The surface this binder covered has a greasy center and a charged rim. A short helix and a proline-bearing loop supply the hydrophobic patch, an exposed strand beside them offers backbone hydrogen bonds, and arginines and acidic residues line the edges. It belongs to a clan AA aspartic protease from a Candidatus Bathyarchaeota archaeon.

Target sequence: MKSISYNYIDDGYSSTGRKLPNVPVVTLLLRRRDRRLQAKGLAIVDTGFDGSIYPSISLLRLLEGMKPKQVEYLFHPLYARIDCEVYELDAFLLDGSEQVSLGQVLVYAPTDPDYISDEVLIGREILNNHRILLNGPISNLNIEY

Starting minibinder, 63 residues: VELEPEDPNSLYSKYKRAIRKRRKAGEKVEFKKRYLVTQIKELETGEEVVVAEDDIEAELAAQ

A model of the two together, with the target as the first chain:
């Protein structure tokens, strides 16, 4: 069984000066099927998100000129239904210079700008394919593939 | 291949306009953990080179 480990990242302080807990992240590469564009960055491991990839604004640049695969909605705990354009991309976890394929994944891009995330999320449609250890005391996660 | 021309009807353009509007209204809008979007071209030798990089803050600052 092969695996990748990622350190959590620092999340700074709240507005009242409380140290925020470190954030479990993976390093994600998304590549268009036409191979003209790719995007690299951190994605928050979010077991509360029932989709695949939830974008930040800068990730939307990757989708420019693509036609969505479909339109769907997501259920959000605060906003209830969020209508999304859904895009299919090739995804990889990065481990140094190595790229570990996650196959084809979906990006659920909300059509209403009020619902965009500050950070990219990776959700259960991807996470549930893997054994993942969230080792909070050492701020590290391990994902098997 | 270069970055896709801007489509004013795209989600990206719609989102940029929304952010500009919020900033004009005085709201502090910041981006955490920004993704780096790059255009990659594979040479005939098999080598990949970066031919363009996105910079959303520069795009938002432009008129």
């Amino acid at each position: 069984m092969k695996s990748i480990s990622y350190n959590y990242i620092d999340d700074g302080y709240s507005s009242t000066g409380r140290k925020l807990p470190n954030v479990p992240v993976v390093t994600l590469l998304l590549r268009r099927r036409d191979r003209r564009l790719q995007a690299k960055g951190l994605a928050i491991v979010d077991t509360g998100f029932d989709g695949s990839i939830y974008p930040s604004i800068s990730l939307l640049r990757l989708l420019e000129g693509m036609k969505p695969k479909q339109v769907e909605y997501l259920f959000h705990p605060l906003y209830a239904r969020i209508d999304c354009e859904v895009y299919e991309l090739d995804a990889f976890l990065l481990d140094g210079s190595e790229q570990v394929s996650l196959g084809q994944v979906l990006v659920y891009a909300p059509t209403d700008p009020d619902y965009i995330s500050d950070e990219v999320l990776i959700g259960r449609e991807i996470l549930n394919n893997h054994r993942i250890l969230l080792n909070g005391p050492i701020s590290n996660l391990n994902i098997e593939y | 291949v270069e970055l896709e021309p801007e489509d004013p009807n795209s989600l990206y353009s719609k989102y940029k306009r929304a952010i500009r509007k919020r900033r004009k209204a005085g709201e502090k809008v910041e981006f955490k953990k920004r993704y780096l979007v790059t255009q990659i071209k594979e040479l005939e030798t098999g080598e990949e080179v970066v031919v363009a990089e996105d910079d959303i803050e520069a795009e938002l600052a432009a008129q």

Every structure and binding outcome here was computed, not measured.

At the start, the binder's first helix laid Y12 and Y15 against target I57 and L60, with Y15 also reaching the target loop around P113. Binder K33 formed salt bridges with target D11 and E119, while binder L36 and T38 paired with the target's exposed strand. This design was the initial running best, and all the mutations below were made in the binder.

The first design combined V1→N, L3→Y, R34→P and V37→G. Predicted effect on binding: essentially none. Glycine gave up the valine's packing against target R61 and L62, but the binder shifted and its I40 reached target L37 and R61, which may have compensated. The mutations were not kept.

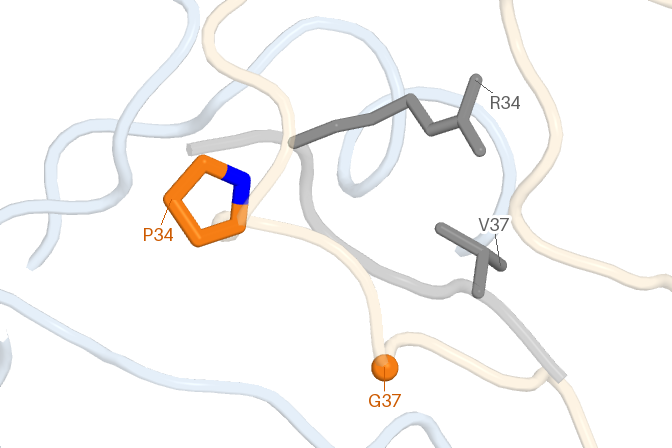
V37→G and R34→P with the old binder laid onto the new pose, old side chains in gray and new in orange; target residues, blue in other close-ups, are too distant to draw. Each close-up shows one of several predicted models, with close polar atoms joined by dashes; only those that persist from model to model count as bonds in the text.

Once V1→I, L3→A, K16→L and E48→P were introduced, the modelled binder was neither tighter nor weaker. Alanine lost the leucine's contact with target L37, and the other positions had only grazed the target, so there was apparently little to lose.

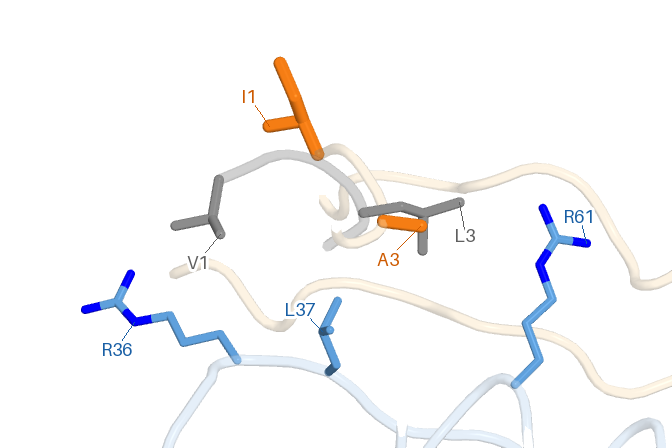
L3→A and V1→I, with target R36, L37 and R61.

According to the model, D7→Y with L11→H likely diminished binding. D7 had made a backbone hydrogen bond with target E64, and L11, in the first helix, had rested on target E85, A109 and T111. Polar histidine may suit that spot poorly, but the variant could not be placed reliably, leaving the cause open.

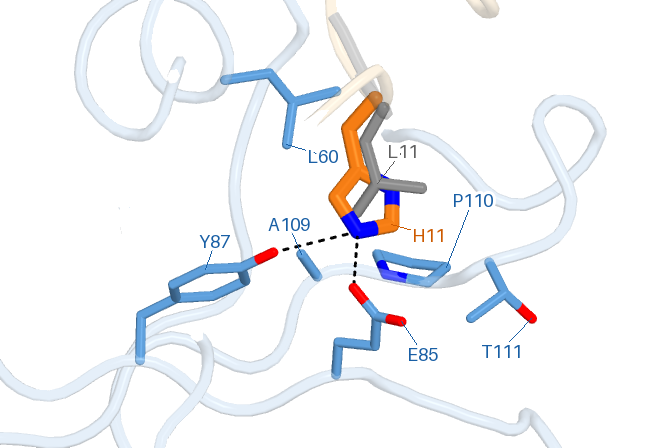
L11→H, with target E85, Y87, A109 and T111.

Next came V1→A, L3→S, K32→R and E48→R, and predicted binding stayed about level. In its loop, binder R32 gained salt bridges to target D11 and E119, while binder R48 brought a positive charge close to target R31. Attraction in one place may have offset repulsion in the other.

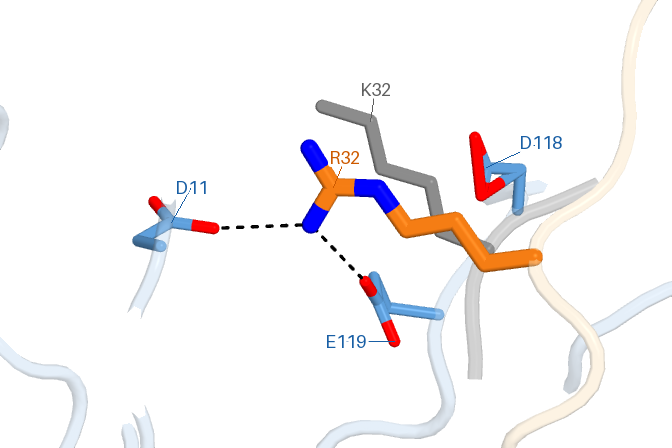
K32→R, with target D11, D118 and E119.

With S10→T and Y12→P in place, the binder was predicted to be weaker. S10 had hydrogen-bonded to target E64, and Y12 had covered target I57, L60, R61 and E64. No dependable pose emerged. Proline is a plausible culprit, since it removes the aromatic ring and tends to disrupt helices.

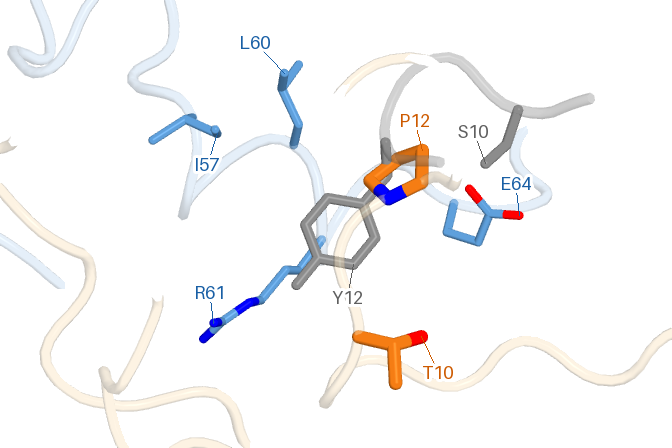
Y12→P and S10→T, with target I57, L60, R61 and E64.

The model suggested that K14→S, K16→D, K32→N and K33→R together reduced binding. K14 had held the target loop at T111 and P113, and K33 had paired with target D11 and E119. Stripping positive charge near an acidic rim could have hurt, although the pose was too uncertain to tell.

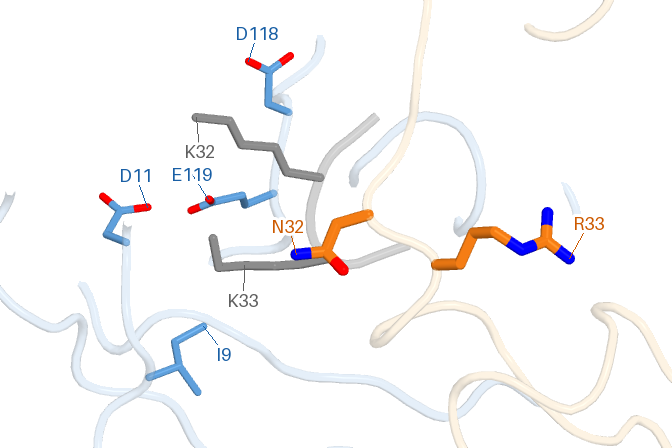
K33→R and K32→N laid onto the earlier design's pose, with target I9, D11, D118 and E119.

For K14→R with Q39→I, the direction of predicted binding was upward. Arginine traded the lysine's contacts with target T111 and P113 for a salt bridge to target E85. On the binder's first strand, residue 39 moved from target L37 to target R61, whose long aliphatic stem can accommodate an isoleucine. The whole pose shifted too, so neither mutation can take sole credit. This became the running best.

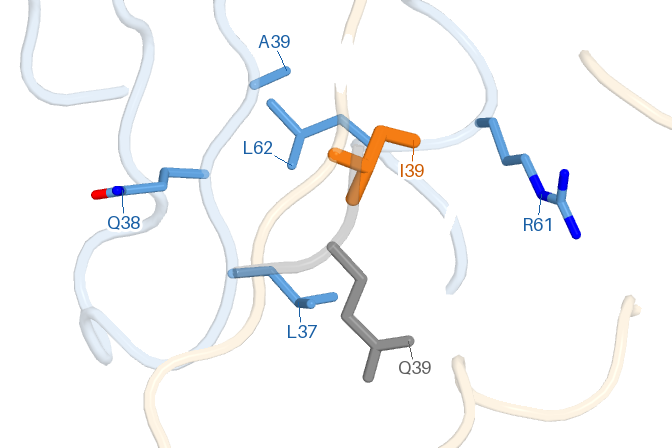
Q39→I with the old binder laid onto the new pose, showing target L37, Q38, A39, R61 and L62.

Adding L3→A and D7→G made a weaker binder in the prediction. Residue 3 left target L37 and R61 for target K67, and glycine lost the backbone hydrogen bond with target E64. L3→A had been tolerated earlier in different company, which casts suspicion on glycine loosening the N-terminal loop.

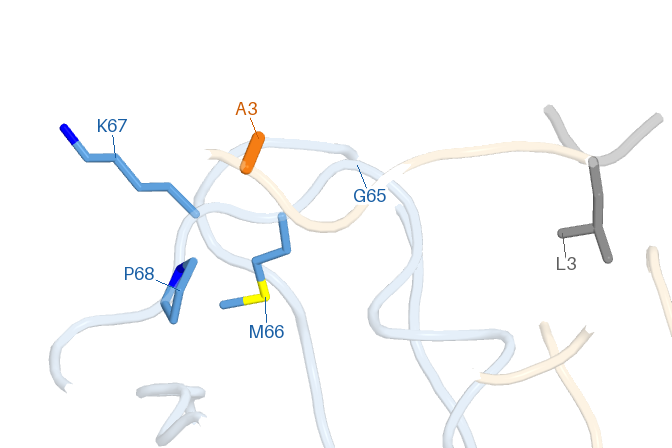
L3→A with the old binder laid onto the new pose, showing target G65, M66, K67 and P68.

Going by the model, D7→Y with A18→L likely weakened binding. Tyrosine replaced the backbone bond to target E64 with a hydrogen bond to target R35 and packing against target E64 and G65. Leucine sat on target P113, as alanine had. These contacts offer no clear explanation for the decline.

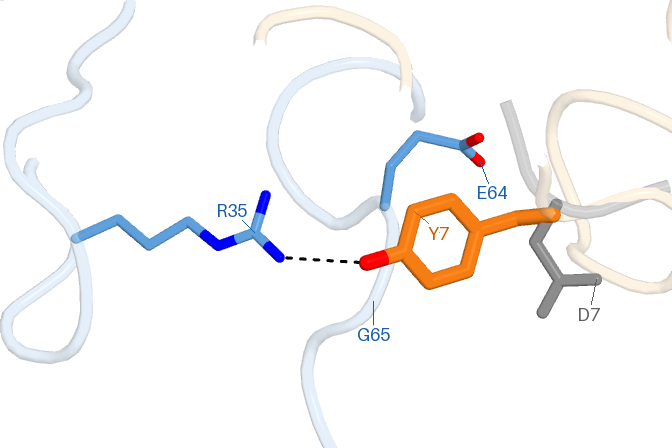
D7→Y, with target R35, E64 and G65.

Another design paired E6→D with L11→F. Predicted direction of binding: downward. Phenylalanine touched more of the target, adding Y87, P110 and T111, but binder R14 lost its salt bridge to target E85, and binder D6 sat near the like charge of target E64. Those electrostatic costs may have outweighed the extra packing.

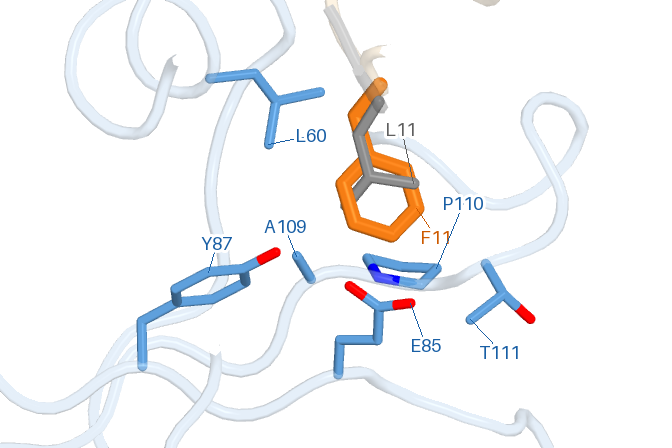
L11→F, with target E85, Y87, P110 and T111.

After Y15→F and E42→R went in, computed binding was about the same. Phenylalanine kept the ring's packing on the hydrophobic patch while giving up hydrogen bonds to the backbone of target P110 and D112, suggesting that the ring mattered more than the hydroxyl. Binder R42 retained its backbone pairing with target R36 but approached the positive target R31. Neither change was carried forward.

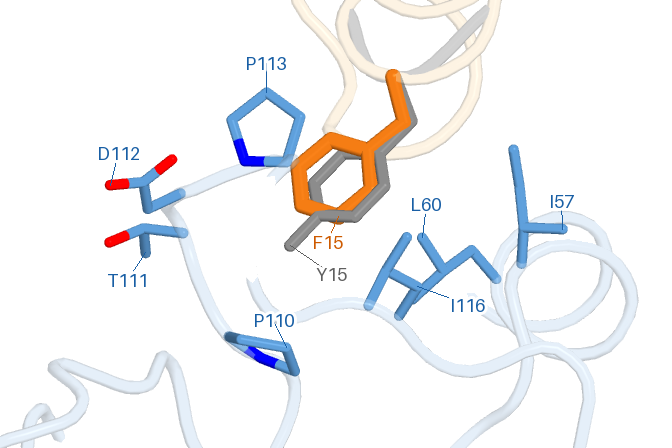
Y15→F, with target I57, L60, P110, D112, P113 and I116.

The model indicated that E6→Q with L36→T likely had no real effect on binding. Both loop positions only brushed the target before and after, residue 6 near target R61 and E64 and residue 36 near target K40 to L42.

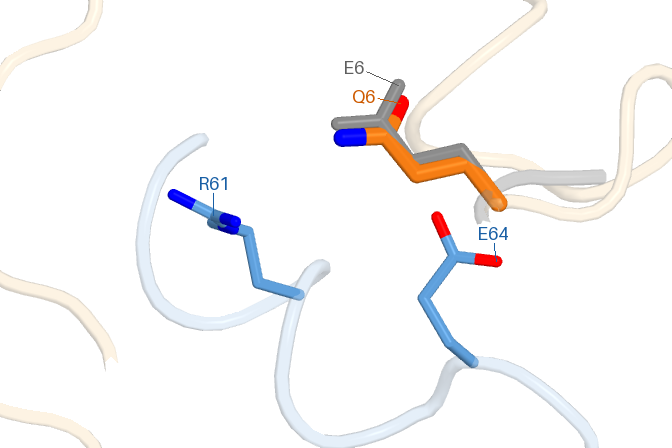
E6→Q, with target R61 and E64.

For L3→V, R22→Y, K41→Y and E59→N, predicted binding went down. The salt bridge from binder R22 to target D114 became a hydrogen bond, the one from binder E59 to target R61 disappeared, and residue 3 lost its hold. Binder Y41 added packing against target R36, apparently too little to make up the difference.

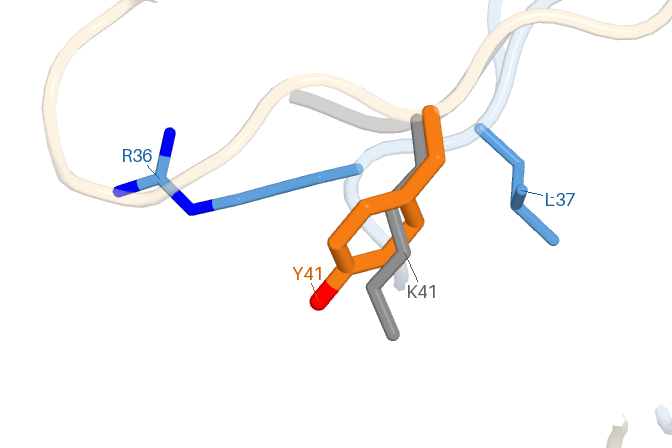
K41→Y, with target R36 and L37.

Once R14→K, Y15→F, K21→E and I56→L were introduced, the binder was expected to hold about as tightly as the running best. Lysine returned from target E85 to target T111 and P113, phenylalanine covered the hydrophobic patch, and leucine kept the contact with target I57. Residue 21 had no lasting contact either way. The running best was unchanged.

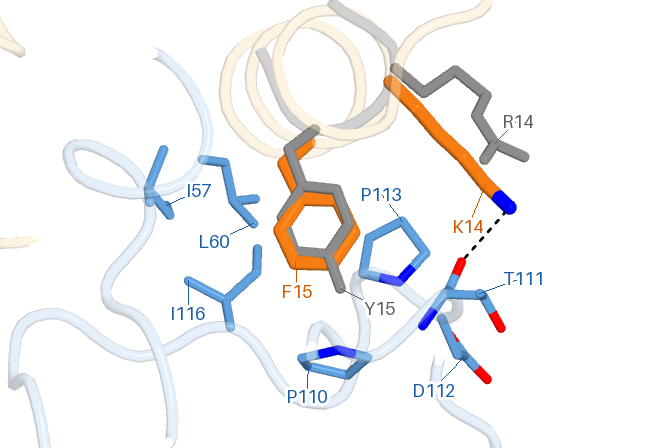
Y15→F and R14→K, with target I57, L60, T111, P113 and I116.

By the model's account, E42→N with A52→S likely enhanced binding. Residue 42 exchanged backbone pairing with target R36 for packing against target L37, while serine, in a loop, only skimmed target S58. Farther away, binder E4 gained salt bridges to target R32 and R36, though it also neared the acidic target D34. The benefit may have come from this wider rearrangement. Both mutations joined K14→R and Q39→I in the running best.

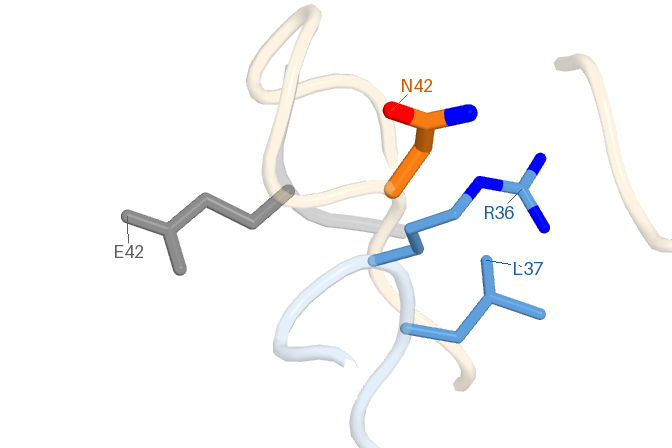
E42→N with the old binder laid onto the new pose, showing target R36 and L37.

Then came N42→D with A58→K, and predicted binding fell. Aspartate still lay against target L37, and residue 58, in the second helix, remained off the interface. Binder E4 switched its salt bridge from target R36 to target R35, and binder I39 lost packing against target K40, but the mutated residues' own contacts did not explain the result.

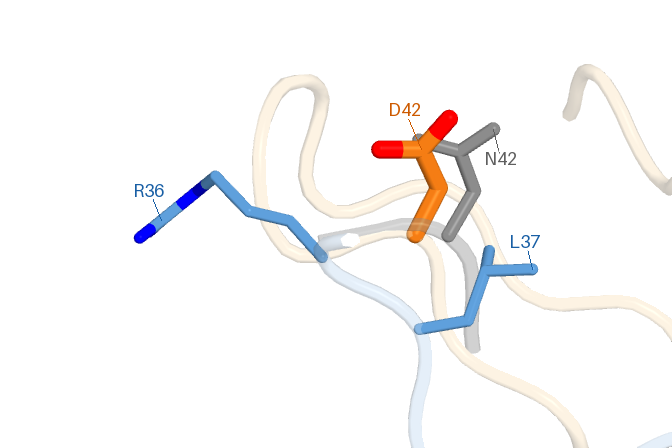
N42→D, with target R36 and L37.

With L11→F, Y12→S, R14→P and K33→L, the binder became far weaker in the prediction. No trustworthy pose was found. Serine removed the ring that had covered target I57, L60 and R61, proline put a helix breaker in place of target E85's partner, and leucine could not form salt bridges with target D11 and E119. Several anchors probably failed together.

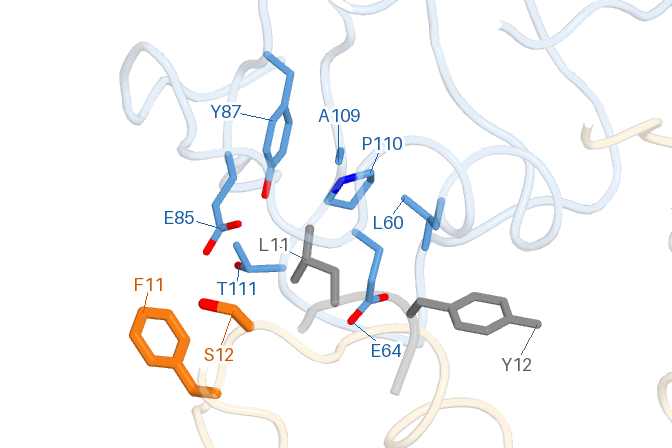
Y12→S and L11→F laid onto the earlier design's pose, with target L60, E64, E85, A109 and T111.

From what the model said, R14→K, Y15→F, K21→E and E53→I likely enhanced binding by a large margin. K14 again hydrogen-bonded to the backbone of target T111, and F15 spread across the hydrophobic patch. In the second helix, isoleucine lost the glutamate's hydrogen bond to target S58 but stayed against target D118, removing a negative charge beside an acidic residue. Binder F31 and K33 also gained packing against target I116 and I44, respectively.

The first three mutations had appeared in a neutral design, so relief of repulsion by E53→I is an attractive explanation. However, that earlier design also carried I56→L and lacked N42 and S52, so the comparison does not isolate it. All four mutations entered the running best.

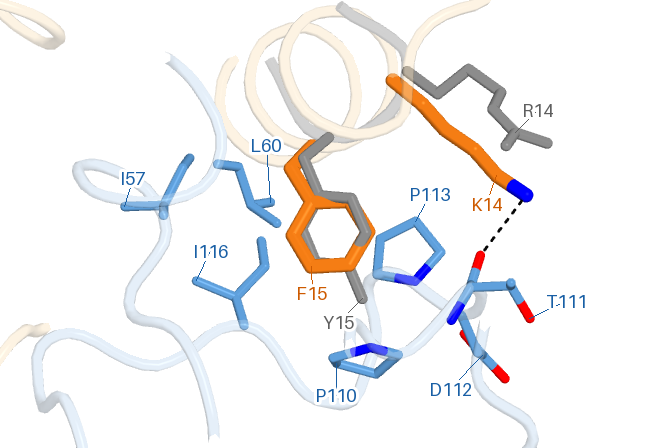
Y15→F and R14→K, with target I57, L60, P110 to P113 and I116.

The following design combined K41→N and S52→H. Predicted direction of binding: sharply downward. Asparagine preserved the backbone pairing with target Q38, and histidine lost only a glancing contact with target S58, hardly enough to explain so large a drop. Binder E4 traded its salt bridges with target R32 and R36 for one with target R35, hinting at an indirect effect.

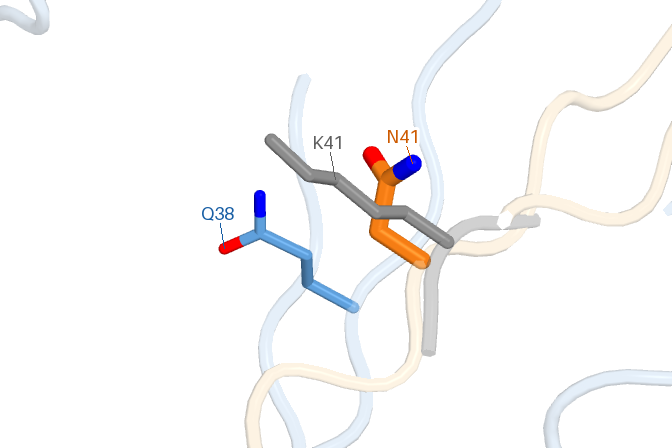
K41→N, with target Q38.

The best design overall therefore carried Y15→F, K21→E, Q39→I, E42→N, A52→S and E53→I, with position 14 back at its original lysine. It was predicted to bind far better than the start, with a confidently modelled interface.

Final sequence: VELEPEDPNSLYSKFKRAIRERRKAGEKVEFKKRYLVTIIKNLETGEEVVVSIDDIEAELAAQ

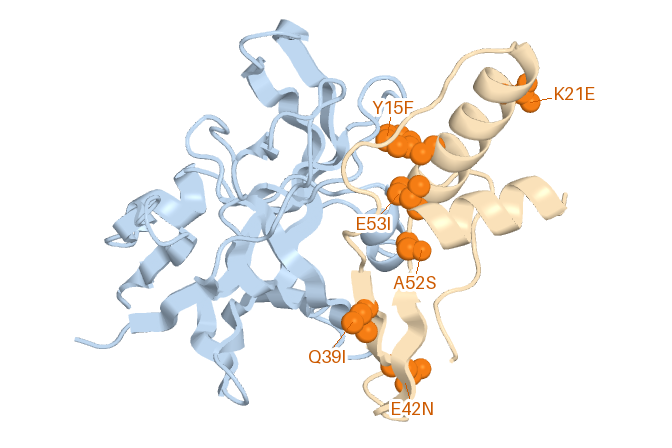
The whole final complex, with the target in pale blue, the binder in pale orange and side chains that differ from the start as orange spheres.

For this target, the predictions favored a binder helix with leucine at 11 and aromatic rings at 12 and 15, covering target I57, L60 and the stretch from A109 to I116. The hydroxyl at binder position 15 was dispensable, and either lysine or arginine found a partner from position 14. Along the target's strand and neighboring loop, the best design paired its backbone through I39, K41 and L43, while its I40 packed against target L37, R61 and L62.

Around the rim, the predictions favored complementary charges: binder K33 facing target D11 and E119, binder R22 facing target D114, and binder E4 facing target R32 and R36. More tentatively, they favored a nonpolar residue at binder position 53 beside target D118, a neutral asparagine at 42 and a small side chain at 52. Designs fared worse when they put proline in the first helix or replaced binder D7, L11, Y12 or K33. Those changes always came with others, so their individual costs are uncertain, but they are the ones the predictions suggest avoiding.